# Mutating a minibinder against a DUF732 domain-containing protein

The target is a DUF732 domain-containing protein from Paracoccaceae.

Target sequence: MGLASTLCLIAGGAHAQADHFANIELDPVATQAQCLSQARQALEILAASGGDDNPDISQGEWSTFGWNIPPLIADISVICPVFGGQAHPFATAHTTGDGNEPGDLIEAYAEIFNKF

Starting binder sequence: RKIRKYYDIDPSGDFNLELDDDLTEEEKIQIKGFIEASRALFRLRRTGEKLTKGQKKKAQEEAEKVVGSDEAIEKFLKR

This is the structural model for those sequences.
Amino acid sequence: MGLASTLCLIAGGAHAQADHFANIELDPVATQAQCLSQARQALEILAASGGDDNPDISQGEWSTFGWNIPPLIADISVICPVFGGQAHPFATAHTTGDGNEPGDLIEAYAEIFNKF
Amino acid sequence: RKIRKYYDIDPSGDFNLELDDDLTEEEKIQIKGFIEASRALFRLRRTGEKLTKGQKKKAQEEAEKVVGSDEAIEKFLKR
Repeated sequence: MGLASTLCLIAGGAHAQADHFANIELDPVATQAQCLSQARQALEILAASGGDDNPDISQGEWSTFGWNIPPLIADISVICPVFGGQAHPFATAHTTGDGNEPGDLIEAYAEIFNKF
Repeated sequence: RKIRKYYDIDPSGDFNLELDDDLTEEEKIQIKGFIEASRALFRLRRTGEKLTKGQKKKAQEEAEKVVGSDEAIEKFLKR
């Protein structure tokens, strides 16, 4: 029964890193513009707490993305859809690698965002 | 407004969310669509991989094509 592990010798690339996602809904804000700006500021605060004082943040029409956010080196998107006259932000974090789970990171992000 | 937290830690990357009962079907589909767009974007890129500024902008624009539109959601609902 251990032969299955031995027969995986050619599958060296098969231990490529897993994808991990964490998703969270953030508190609504009054406008889409506020959502985008608040998302950026919260990403700056989160990145600084992990040692990156100049985080790589890009702002689109409907979203704010943070790239390679420490300490997990995660990509984080914040999307700012408008329902009923308010912006309703959703945040998604992505990491790769065994044991590199983004859940605590996205909760820390939400705590920062929601305190504004 | 109720704050909702959910996680999806699926190594294969399959998307499996259990959303709160008090959301409308339209809200559930929109939330799923927004999350799936972001996940699709991130699957094209591994964390730590260097991207040019233009590549980041293009990737973000592609994610935005799926989210943030009442028309996109209505089309999704009719599928």

All structures and binding outcomes here are computed predictions, not experimental measurements.

## R39K and L51P

Together, R39K and L51P are predicted to leave the stability of the complex about unchanged. In the binder's first helix, Lys39 rests against target Phe21 as arginine did, and in the following loop Pro51 takes over leucine's contact with target Trp67. Each side chain keeps its partner and broad character, which may explain the even result. The starting design remains the running best.

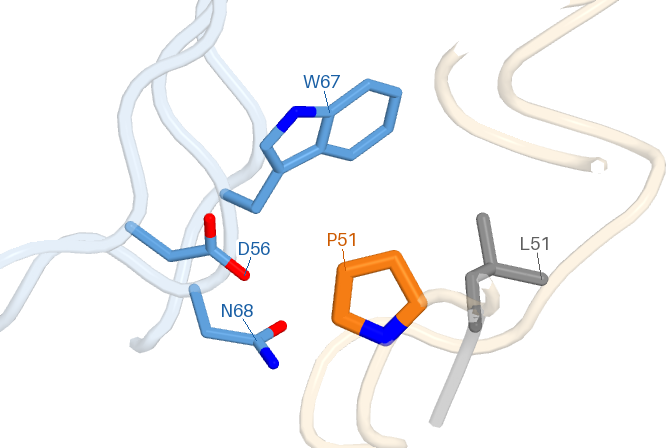
L51P near target Asp56, Trp67 and Asn68, with the old side chain gray, the new one orange and target residues blue. These views use one predicted model apiece and draw its polar contacts as dashes; only those that persist from model to model count as bonds in the text.

## L51P, Q60H, V67M and G68T

The combination of L51P, Q60H, V67M and G68T is predicted to stabilize the complex. In the binder's second helix, His60 keeps glutamine's hydrogen bonds to the side chains of target Ser58 and Ser63, while its ring extends the packing to target Gln59, Gly60 and Thr64. Binder Met67 retains valine's contact with target Ile79 and also reaches Trp62 and Pro81. Binder Thr68 meets the same tryptophan, which glycine only grazed.

Fuller coverage of this surface plausibly explains the gain, although no single mutation can be credited. All four carry forward into the running best.

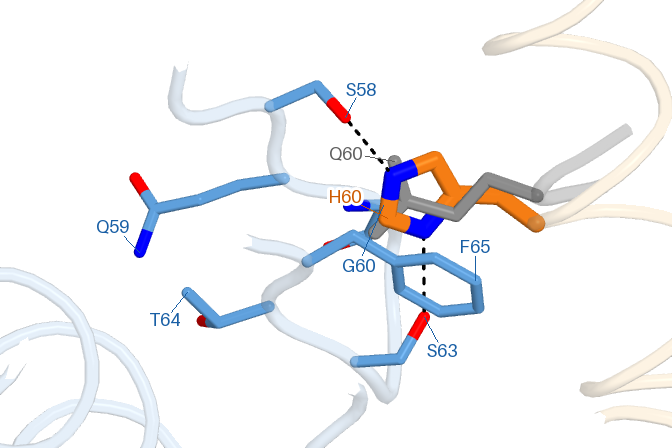
Q60H among target Ser58, Gln59, Gly60, Ser63, Thr64 and Phe65.

## Q30E and E64L

Pairing Q30E with E64L is predicted to destabilize the complex. Binder Glu64 hydrogen-bonds to the backbone of target Glu61, Trp62 and Ser63, and to the serine's side chain. Leucine has no polar group for this task and touches only Trp62. Binder position 30 loses a marginal contact with target Phe83, and the binder shifts on the target. Neither mutation is kept.

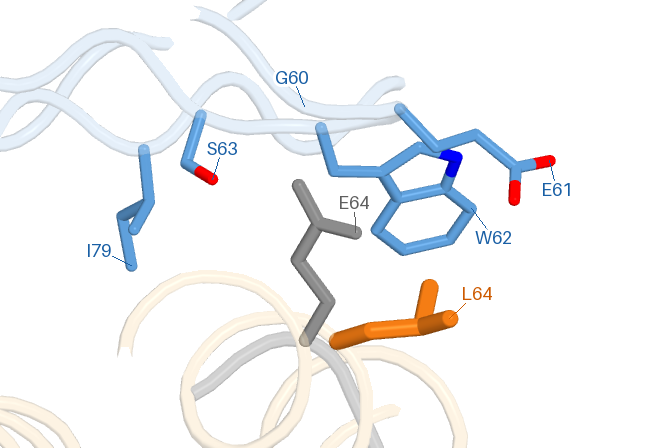
E64L beside target Gly60, Glu61, Trp62, Ser63 and Ile79.

## L23Y and T47N

L23Y with T47N is predicted to stabilize the complex greatly. Binder Leu23, in a loop, touches only target Phe83. Tyrosine keeps that contact, adds target His88 and Phe90, and hydrogen-bonds to target Glu25. A ring tipped with a hydroxyl seems well suited to this aromatic patch with an acidic edge.

Binder Asn47, by contrast, gives up threonine's hydrogen bonds to target Ile73 and Thr96. The contacts thus point toward Tyr23, though the two effects are not separated. Both mutations join the running best.

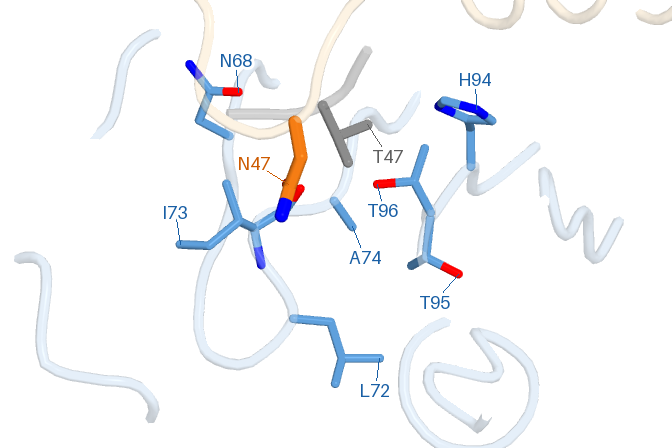
T47N with target residues including Ile73, His94, Thr95 and Thr96.

## I3M, Y7L, F42W and R45P

The variant carrying I3M, Y7L, F42W and R45P is predicted to destabilize the complex severely. On the binder's strand, Leu7 loses tyrosine's hydrogen bond to target Glu107. Binder Trp42, perhaps too bulky, retains only target Phe21 and His94 from phenylalanine's broad footprint. Binder Pro45 forfeits arginine's salt bridge to target Asp75 and hydrogen bond to Asn68. New contacts from binder Met3 to target Ile24 and Glu107 apparently cannot compensate, and the running best stands.

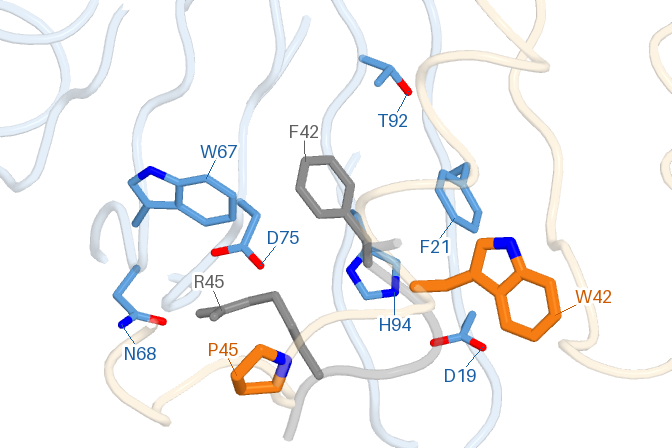
F42W and R45P with target residues including Phe21, Asn68, Asp75 and His94.

## N16I and E64D

N16I plus E64D is predicted to destabilize the complex and is not kept. Binder position 16 has no lasting target contact before or after. Binder Asp64 preserves glutamate's charge but loses its hydrogen bonds and sits near the negative charge of target Glu61. Being one methylene shorter, it probably cannot reach the backbone groups that hold glutamate.

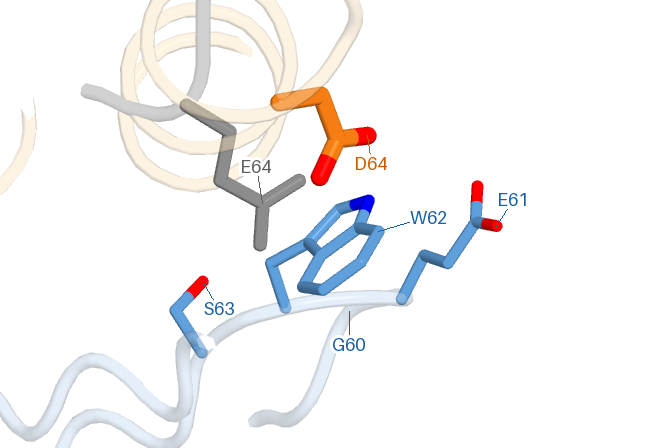
E64D beside target Gly60, Glu61, Trp62 and Ser63.

## Y7M, D8W, Y23N and H60Q

A large destabilization is predicted for Y7M, D8W, Y23N and H60Q together. The binder cannot be placed reliably, so its new contacts are unknown. The variant removes the rings of binder Tyr7, Tyr23 and His60, each of which combines packing with hydrogen bonding. Weakening several anchors at once is a likely cause, and the running best is retained.

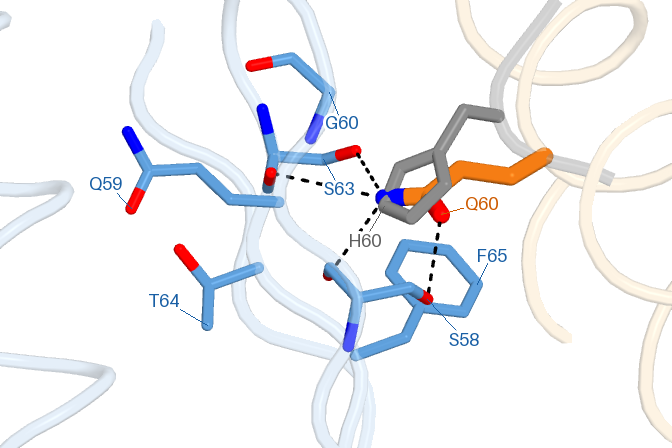
H60Q with target residues including Ser58, Gly60, Ser63 and Phe65.

## L17F and R39K

Introducing L17F and R39K is predicted to destabilize the complex. Binder Phe17 gains a contact with target Asn23, and binder Lys39 stays against target Phe21, so the local contacts do not explain the result. Farther away, binder Glu64 loses its hydrogen bonds to target Ser63, which may contribute. Both mutations are dropped.

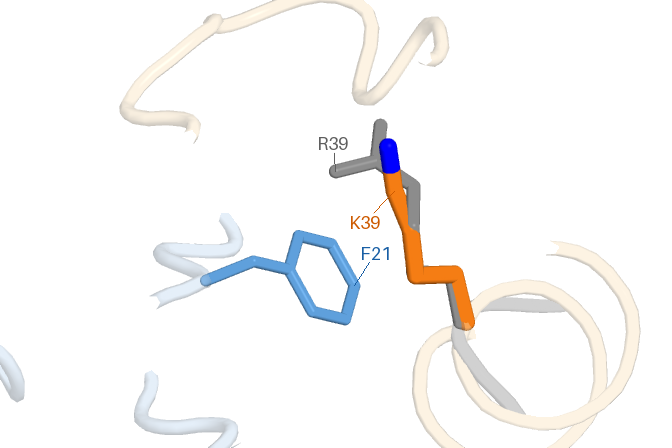
R39K next to target Phe21.

## R4Y, K5E, H60Q and E64D

The set R4Y, K5E, H60Q and E64D is predicted to destabilize the complex. On the binder's strand, position 4 loses its backbone pairing with target Glu25, and the charge reversal at position 5 removes a salt bridge to target Glu107. Binder Gln60 covers less of the target than histidine, while binder Asp64 again lacks glutamate's hydrogen bonds. Any of these losses could matter, and the running best is unchanged.

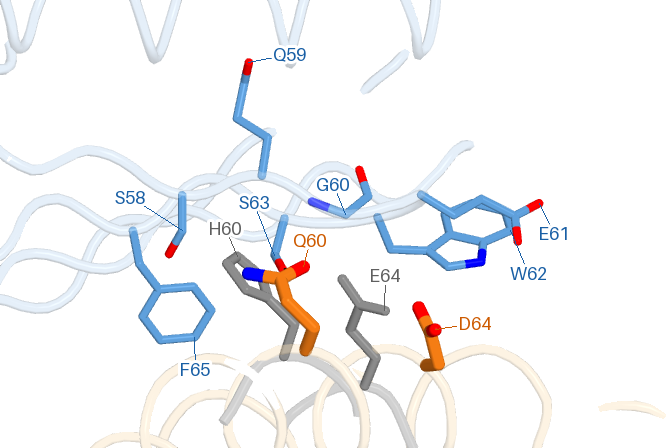
H60Q and E64D with target Ser58 through Ser63 and Phe65.

## R39K and E64D

When R39K accompanies E64D, the complex is predicted to be destabilized. Binder Lys39 preserves the contact with target Phe21, whereas binder Asp64 lies near target Glu61 with no hydrogen bonds to the target. The recurrence of this pattern suggests that position 64 needs length as well as charge. Neither mutation carries forward.

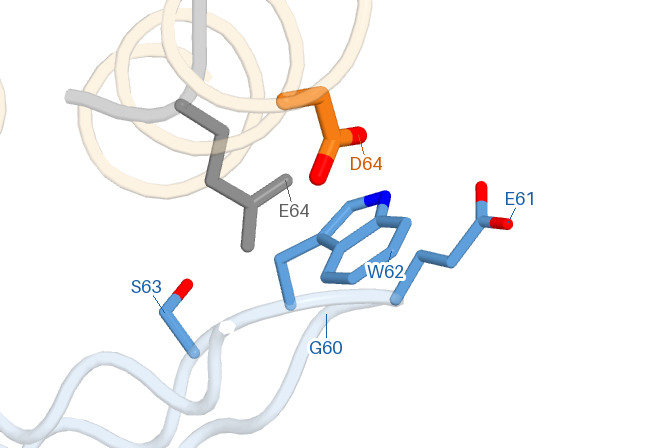
E64D and the target segment from Gly60 to Ser63.

## R4V, Y7A, Y23L and H60Q

R4V, Y7A, Y23L and H60Q are jointly predicted to destabilize the complex strongly. Binder Val4 touches target Glu25 but no longer pairs with its backbone, and binder Ala7 cannot reach target Glu107. Returning binder position 23 to leucine leaves it without a steady partner, although binder Gln60 still hydrogen-bonds to target Ser58 and Ser63. The losses are consistent with an important role for the two tyrosines, and the variant is set aside.

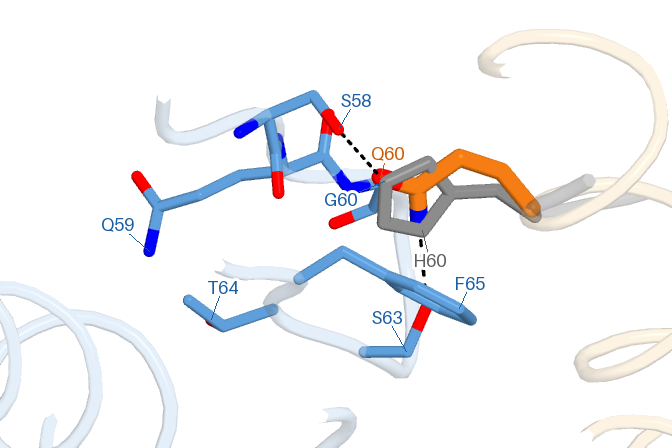
H60Q among target Ser58, Gln59, Gly60, Ser63, Thr64 and Phe65.

## G48S and E64L

Combining G48S and E64L is predicted to destabilize the complex, so the running best stays. Binder position 48 only brushes target Asn68 and Ile73 in either form. Binder Leu64 loses glutamate's hydrogen bonds and scarcely meets target Glu61 and Trp62, making it the likelier cause.

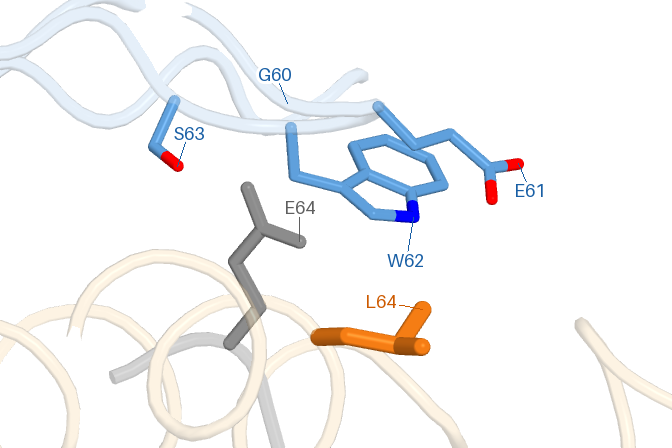
E64L near target Gly60, Glu61, Trp62 and Ser63.

## I31K, A40Y, G48S and H60D

With I31K, A40Y, G48S and H60D, the predicted destabilization is large. No dependable arrangement of the complex emerges, so only the old contacts offer clues. Binder Ile31 lies against target Phe83 and Phe90, a nonpolar setting that probably disfavors lysine, and aspartate lacks the ring that binder His60 lays against the target. None of the mutations is kept.

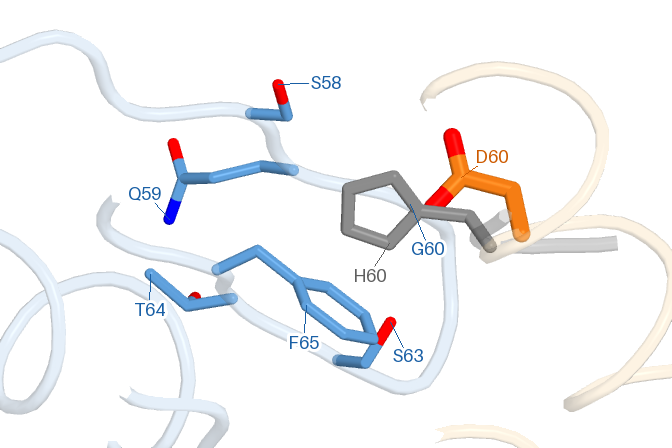
H60D with target residues including Ser58, Ser63 and Phe65.

## Y6F and F42L

Y6F and F42L are predicted to destabilize the complex greatly and are discarded. Binder position 6 loses its backbone hydrogen bond with target Asn23. Binder Leu42 keeps contact with target Asp75 and His94 but loses Phe21, Phe65, Trp67, Ile76 and Ser77. Hydrophobicity alone appears insufficient at this aromatic-rich site, though the loosened strand may share responsibility.

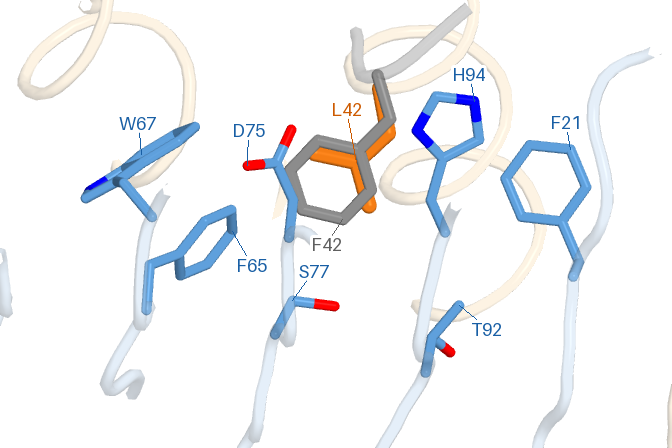
F42L among target Phe21, Phe65, Trp67, Asp75, Ser77, Thr92 and His94.

## D8E and R46A

D8E with R46A is predicted to have little net effect on stability. Binder Asp8 only skims target Phe21, Ala22 and Asn23, and binder Arg46 just reaches target Gln17. Their replacements make no steady contact, suggesting that these peripheral touches contribute little. The running best remains as it is.

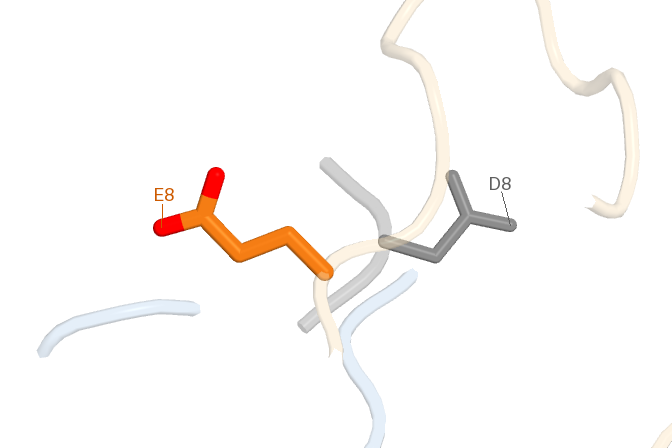
D8E with the old binder laid onto the new pose and no target residue close enough to draw.

## A40W and H60Y

The pair A40W and H60Y is predicted to destabilize the complex sharply. Binder position 40 has no steady partner on the target in either form. Binder Tyr60 loses all of histidine's hydrogen bonds and touches only target Gly60, so the larger ring probably fits poorly between target Ser58 and Ser63. The variant is not adopted.

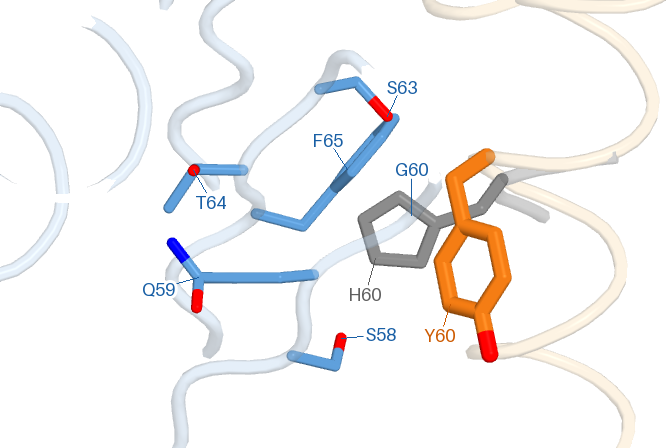
H60Y beside target Ser58, Gln59, Gly60, Ser63, Thr64 and Phe65.

## F42E and R43D

Strong destabilization is predicted for F42E with R43D. Binder Glu42 leaves the site that phenylalanine filled, and binder Asp43 loses arginine's contacts with target Asp19 and Phe21. Added negative charge is probably unwelcome near target Asp19 and Asp75. The whole binder shifts, and its Tyr23 loses the hydrogen bond to target Glu25. The running best holds.

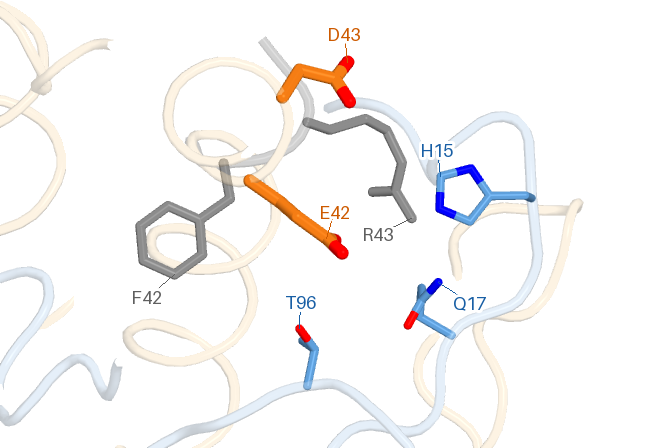
F42E and R43D with target His15, Gln17 and Thr96, the old binder laid onto the new pose.

## Y7H and F42K

Y7H together with F42K is predicted to destabilize the complex severely. Binder His7 loses tyrosine's contacts with target Ala22, Gly103 and Glu107. Binder Lys42 forms a salt bridge with target Asp19 but abandons phenylalanine's partners, and the binder again shifts. The new ion pair seems a poor exchange for the lost packing, and neither mutation is kept.

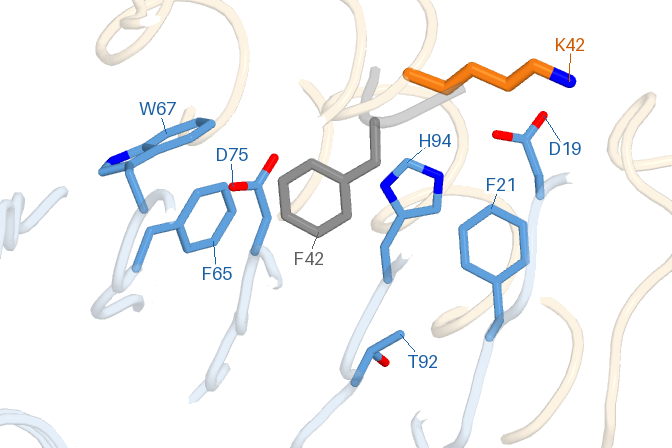
F42K with target residues including Asp19, Phe21, Phe65, Trp67 and His94.

## The design with L23Y, T47N, L51P, Q60H, V67M and G68T

The best design overall carries these six mutations. It is predicted to form a far more stable complex than the starting binder, and its interface is modelled with confidence.

Final binder sequence: RKIRKYYDIDPSGDFNLELDDDYTEEEKIQIKGFIEASRALFRLRRNGEKPTKGQKKKAHEEAEKVMTSDEAIEKFLKR

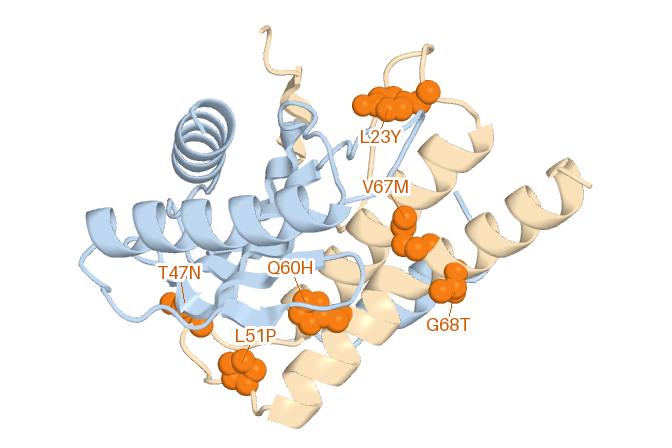
The whole final complex, with the target pale blue, the binder pale orange and side chains that differ from the start as orange spheres.

## What the target wants from a binder

Because every variant combines mutations, the preferences of individual positions are inferences. In the binder's first helix, the predictions favor phenylalanine at 42, set among target Phe21, Phe65, Trp67 and His94. Every variant with tryptophan, leucine or a charged residue there fares far worse. They also favor tyrosine at binder position 23, spanning target Glu25, Phe83, His88 and Phe90, with nonpolar binder Ile31 on the same patch.

In the second helix, the predictions favor histidine at 60 to bridge target Ser58 and Ser63, and glutamate at 64 to reach the backbone around target Trp62. Binder Met67 and Thr68 add packing against that tryptophan. Elsewhere, the favored design pairs its strand with the backbone of target Asn23 and Glu25, directs its Lys5 and Tyr7 toward target Glu107, and offers its Arg45 to target Asp75.

The predictions argue against shortening binder Glu64 or making it nonpolar, replacing His60 with glutamine, tyrosine or aspartate, giving up Tyr7 or Tyr23, and putting charge at positions 31 or 42. Peripheral binder positions 8 and 46 appear more tolerant of change.